# Shaping a minibinder against an actinomycete endonuclease/exonuclease/phosphatase domain

The target was an endonuclease/exonuclease/phosphatase domain-containing protein from Actinomycetes. Its binding site centred on two stretches of strand and the loops around them.

Target sequence: MSKATQDFDVRMVHWNIHSWLDDAGGSNLEAVEELLQATEPHVVSLVEVDEEWSQPSALDELAARCGYASVFAPAFEFGGDEPRGGFGNAVLTKLPILAVRQRQLVWPTRTYDGSEPSEPRSVVFVKVQAPAGAIWTGSTHLPRSEAETRAGAARRLMAIAGGLDGCWALCGDFNMPASAWASEYPDLAVEPSTGVPTYPTAAPDEAIDYCLAGPGVNLEAEVLSRTGSDHLPILVRARVVHG

Starting design, a 64-residue minibinder: MTKEEQLEAVKDFGTEELVKKLEENIKEIAPEYELVSIKADRELVDGFLVIIDVGITVEKKEEE

This is the structural model for those sequences.
């Protein structure tokens, strides 16, 4: 296990990419590529990642074009015994990968009917090795529709993150305002990276995309003004501080 | 269990593909490491394979 003997930064980007579709129903792969080229992050968090294994993978194409390794963490695969694809979260990175941990957060209906309320939700953490130390970097997408289900997912998420061996930074679409952590979960002592609105892209008024960090990690974040999805992306500097 | 036995026990296409990608990444940029553990738990419900838990660990190869 790498031990940090001095402070270091990991630059992260997070984007809910809306199943690789822009608002006209065309591919937004080029927009995601342009974002990664412009910001050159060490780690990327994507949510609403859709993969169909009979088709060329947009995630693989992005990773190849931009020089990343990709970790696709579907919350579920469709096609049963003959899998055809999956839907969930992804982490991309240019850093060596030391571990992958994916955990289900919630599956409220215990069946899936194609609707958001029935969707299983998960988190993935990928431990990466920066030159001066290691950090868990994560991606998650919490439920939108049901506040009680989202609360259960949020608490389970923090329990999972708290059980990690080492520093962590977690980006995602939390489907709740950043301010809700202090007002609704004060016992968890969570401080999100930003309260600046990210959704909808056309007229942002909800701050639902952001990053969280565990002890020893400070976050600085900026919401970027880019089109290509119905959410805005965020750029985050996660600073691991030697304590 | 060997890595091959661990992978064979996994009946999850996404996890199998992830393992392949991780091994390629190790070969290309982190050859001093090796994949040492693969675990997955999932549930088949109504034609969907719902992923409960995936854990993959990579460790530095032993120095001589």

Every structure and binding outcome described here was computed, and none was measured.

In the starting model, the binder's second strand made backbone hydrogen bonds to both target stretches, around A75 to E77 and L98 to Q104. The binder's second helix lay over target W53, A69, V71 and I97, while its first strand reached target W107 and R110. All substitutions below were in the binder, and each mutant was built from the best design so far and compared with it.

## The paired strand and its flanks

The first mutant combined A to L at position 30 with I to N at position 51, and was predicted to bind far more weakly. No reliable pose emerged. Binder A30 had rested on target P96, and I51 on target P74, A75, E77 and Q102. A polar amide plausibly suited that packing site poorly, though the bulkier leucine may also have contributed.

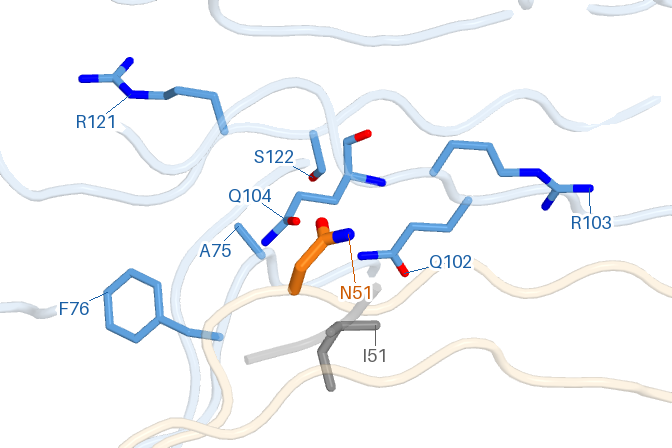
I to N at position 51, overlaid on the earlier pose near target A75, F76 and Q102, with the old side chain gray, the new one orange and target residues blue. In every panel, a dashed line is a polar contact in that particular model; the text goes by what most predictions agree on, which may be fewer bonds.

With D to N at position 12, E to D at 28, A to P at 30 and I to V at 52, the modelled interaction got much weaker. Binder N12 no longer placed a negative charge beside target E77, but the pose shifted. Position 30 left target P96, position 52 lost its backbone bond to target Q104, and the helix lost packing on target W53, V71 and I97. Position 28 had no steady contact either way.

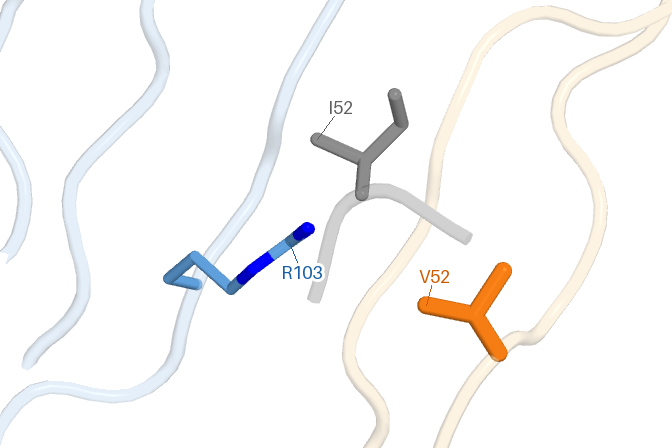
I to V at position 52 near target R103, with the old binder overlaid on the new pose.

Substituting L to M at position 22, I to L at 29, Y to Q at 33 and V to A at 54 left the design far behind in the prediction, without a dependable pose. The original side chains had covered target I97 and V100, P96, L98 and Q102, respectively. Glutamine and alanine offered less nonpolar surface, a possible cause that this mutant could not isolate.

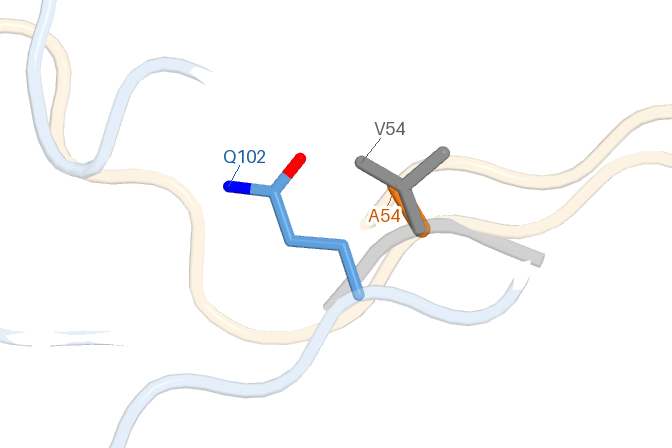
V to A at position 54, beside target Q102.

The combination of E to D at position 43, L to T at 44, D to H at 46 and D to G at 53 was expected to reduce affinity sharply. The binder docked differently. Its position 43 traded a salt bridge with target R110 for bridges with R101 and R103, and position 44 moved from target G80 to A99 and V100. Binder H46 found no steady partner, and G53 gave up the salt bridge to target R103.

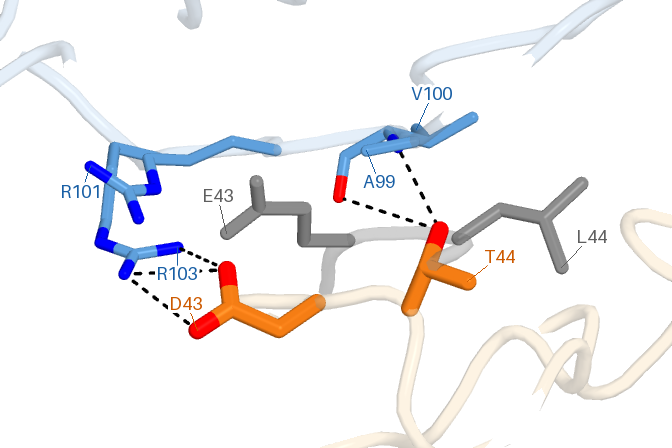
L to T at position 44 and E to D at 43 near target A99, V100, R101 and R103, with the old binder overlaid on the new pose.

A mutant carrying D to Y at position 12, A to L at 30, I to M at 52 and V to G at 58 also came out far behind in the prediction, and its placement was uncertain. Binder I52 and V58 had made backbone bonds to target Q104 and L98. Glycine removed the side chain that lay on L98 and may have loosened the strand, although the other substitutions could share responsibility.

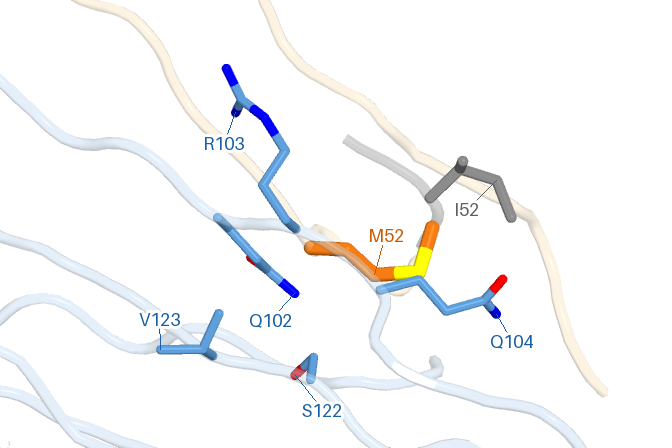
I to M at position 52, overlaid on the earlier pose near target Q102, R103 and Q104.

With V to I at both positions 50 and 58, the modelled interaction got stronger, and this became the best design so far. Binder I50 kept the packing on target W107 and P120. Binder I58 retained its hold on target L98 and also reached I97. Isoleucine keeps valine's strand-favoring branched shape while adding a carbon, so it probably filled these nonpolar sites more fully. The two contributions were not separated.

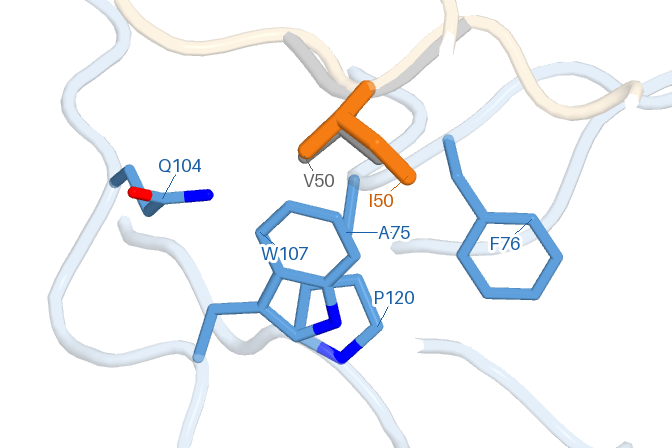
V to I at position 50, with target F76, Q104, W107 and P120.

L to Y at position 49, together with I to F at 56, was predicted to bind much more weakly. Both positions kept backbone bonds, to target E77 and V100 respectively. Binder Y49 packed on target D81 and P83 instead of E77, while F56 gained packing on V100 but lost a bond to target R101. Binder F13 also left target W53. Since other contacts appeared, the size of the loss was not readily explained.

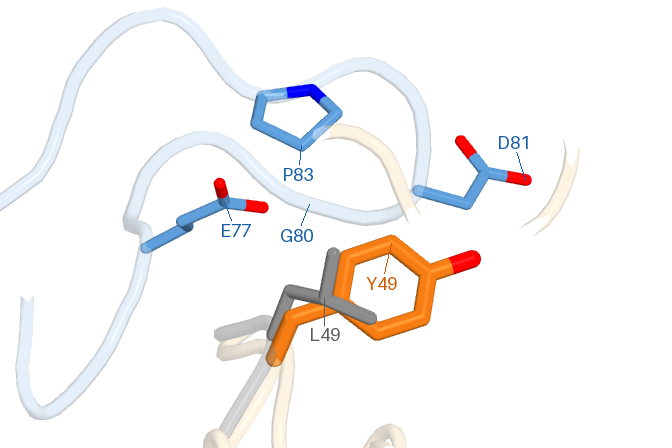
L to Y at position 49, with target E77, G80, D81 and P83.

## The helix face and the strand's end

Pairing L to I at position 22 with I to Y at 58 left predicted binding essentially unchanged, and the pair was not kept. Binder I22 still touched target I97. Binder Y58 kept its contacts with target L98 but lost I97, while binder N25 gained hydrogen bonds to the backbone of target L95 and I97. These gains and losses may have cancelled.

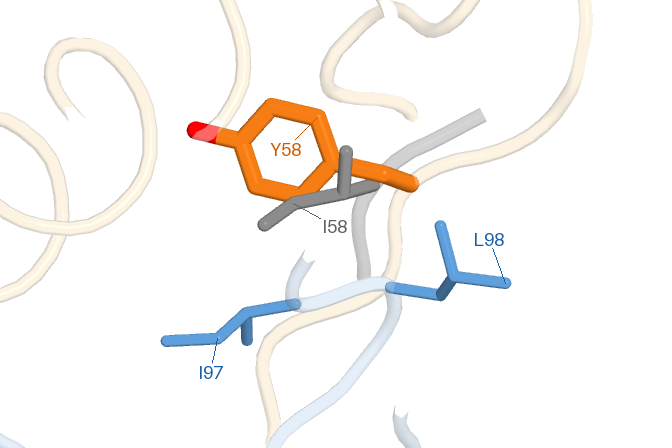
I to Y at position 58, beside target I97 and L98.

F to Y at position 13, N to W at 25, D to N at 46 and L to I at 49 together came out ahead in the prediction, and all four were carried forward. Binder Y13 stayed on target W53 and P83 and added a backbone-mediated hydrogen bond with E77. Where binder N25 had packed on target A69, the broad tryptophan ring also covered P96 and I97, apparently taking over from binder I29 and L22.

Binder N46 hydrogen-bonded to target T111, which the aspartate had only grazed. Binder I49 kept the backbone bond to target E77 without packing on it, and binder K21 gained a hydrogen bond to target S70. Wider nonpolar coverage and new polar contacts could both have helped.

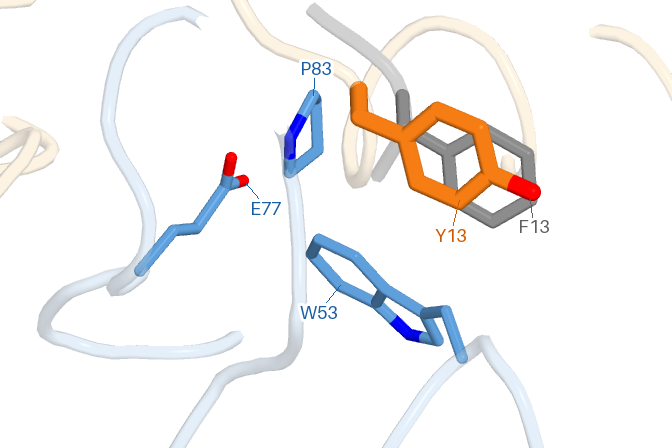
F to Y at position 13, with target W53, E77 and P83.

K to W at position 21 with I to F at 58 was expected to reduce affinity. Binder W21 packed on target A69 but sacrificed the lysine's salt bridge to target D60 and hydrogen bond to S70. Binder F58 kept target L98 and lost I97, and binder Y13 left target W53. Because an aromatic residue had been tolerated at 58 earlier, losing the lysine seemed the likelier cause.

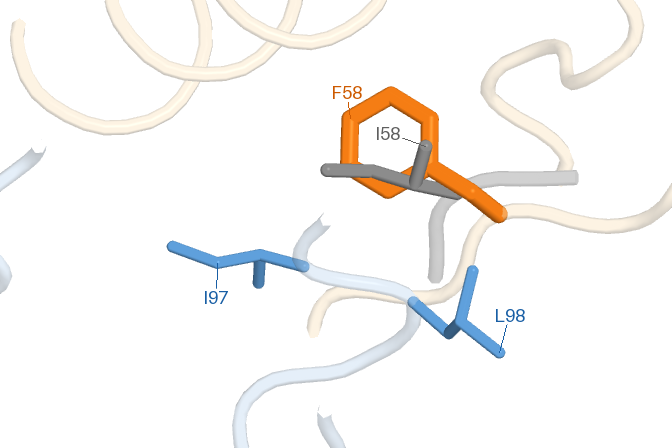
I to F at position 58, beside target I97 and L98.

The modelled interaction got far weaker with K to M at position 21, I to V at 50, G to A at 55 and I to K at 56. No convincing pose remained. Methionine could not form a salt bridge with target D60, and binder K56 brought a positive charge to a position bonded to target V100 and R101. Valine at 50 had been compatible with the starting pose, so it was a less likely culprit.

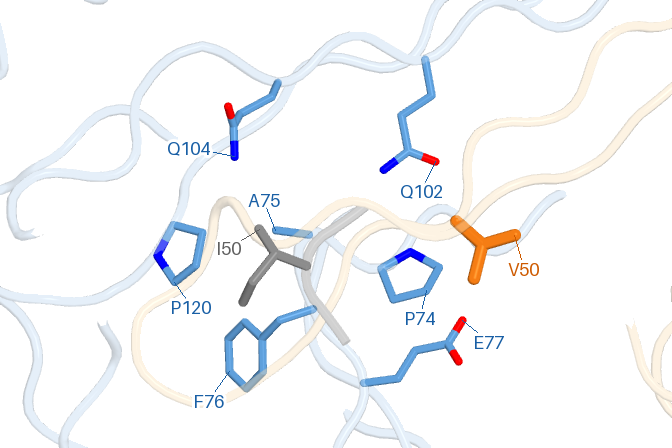
I to V at position 50, overlaid on the earlier pose near target F76, Q104 and P120.

## The first strand and the surrounding rim

A to Y at position 30 plus V to E at 45 fell far behind in the prediction and yielded no trustworthy pose. Binder A30 had no steady target contact by then, whereas V45 lay against target W107. A carboxylate probably made a poor partner for that ring, although tyrosine might also have crowded the binder's loop.

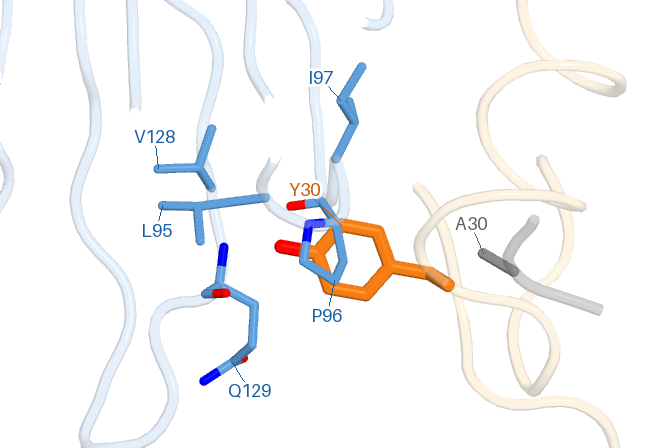
A to Y at position 30, overlaid on the earlier pose near target L95, P96, I97 and Q129.

Combining K to Q at position 21, V to I at 45, I to V at 51 and G to W at 55 was predicted to weaken binding greatly. Binder Q21 lost the bonds to target D60 and S70, the shorter V51 stopped packing on target E77, and Y13 left target W53. Binder I45 still met target W107, and W55 gained packing on target R101, which evidently did not compensate.

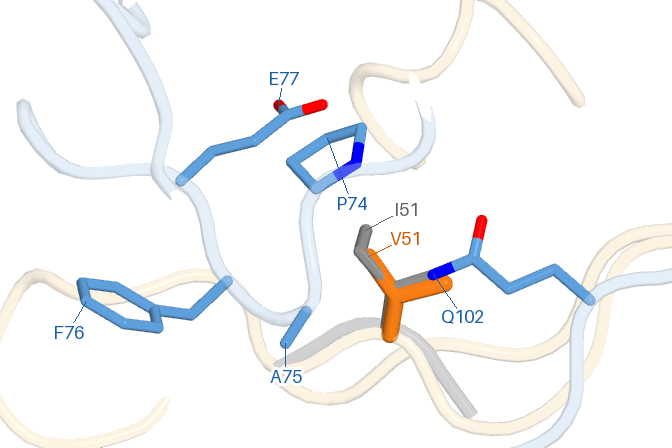
I to V at position 51, with target P74, A75, E77 and Q102.

A large drop in predicted affinity followed L to R at position 22, W to Y at 25, I to N at 50 and D to S at 53. Binder R22 and N50 formed hydrogen bonds to target S70 and Q104, respectively. However, binder Y25 no longer covered target P96 or I97, N50 lost target P120, and S53 could not keep the salt bridge to target R103. The new bonds apparently counted for less than the lost packing and charge pairing.

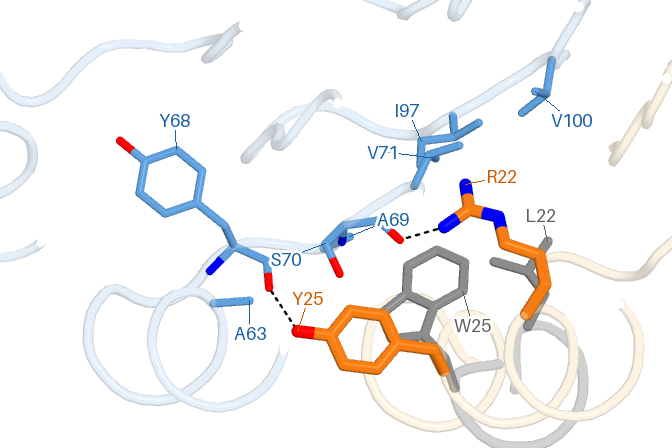
W to Y at position 25 and L to R at 22 near target A69, S70, I97 and V100, with the old binder overlaid on the new pose.

K to H at position 21 with V to S at 54 was expected to bind far more weakly, and could not be placed with confidence. Histidine, shorter and mostly neutral, was unlikely to replace the lysine's bridge to target D60. Serine, like alanine before it, offered less surface against target Q102 and favors strands less than valine does.

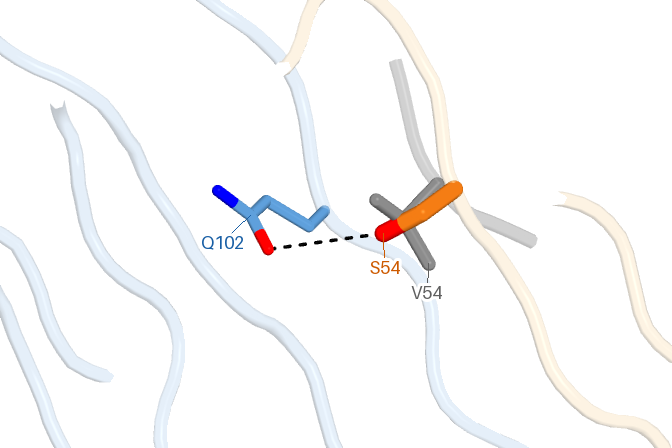
V to S at position 54, beside target Q102.

E to D at position 43 and V to S at 45 made the modelled interaction much weaker, again with no settled pose. The shorter acid may have struggled to reach target R110, while serine removed the nonpolar surface that had faced target W107.

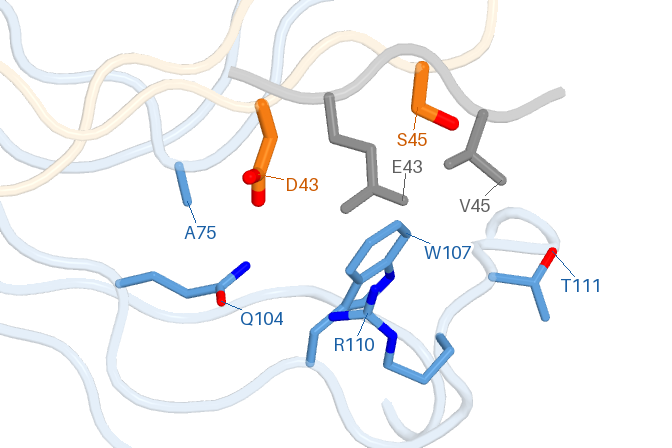
E to D at position 43 and V to S at 45, overlaid on the earlier pose near target W107, R110 and T111.

## What the target favors

The best design overall carried Y13, W25, N46, I49, I50 and I58. It had a confidently modelled interface and was predicted to bind more tightly than the start.

Final design: MTKEEQLEAVKDYGTEELVKKLEEWIKEIAPEYELVSIKADRELVNGFIIIIDVGITIEKKEEE

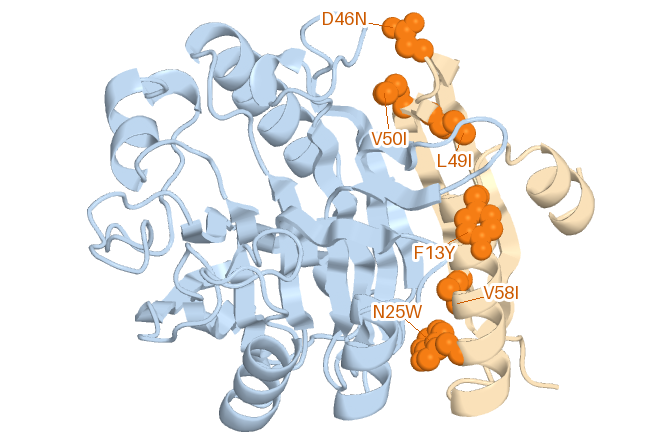
The final complex, with the target pale blue, the binder pale orange and side chains that differ from the start as orange spheres.

The predictions favored a binder strand hydrogen-bonded to both target stretches, with branched nonpolar side chains: I50 on target W107 and P120, I51 on A75 and Q102, V54 on Q102, and I58 on I97 and L98. Binder V45 also covered target W107, and F48 lay on target F76, F78 and Y112 but was never varied. On the helix, the favored design used aromatics, with Y13 on target W53 and P83, and W25 across target A69, P96 and I97.

Around this core, the models favored keeping binder K21, E43 and D53 paired with target D60, R110 and R103, and binder N46 bonded to target T111. They argued against small or polar residues at binder positions 45, 50, 51 and 54, against replacing K21, and against enlarging A30 or G55. Every mutant carried several substitutions, so these preferences remain inferences from combinations.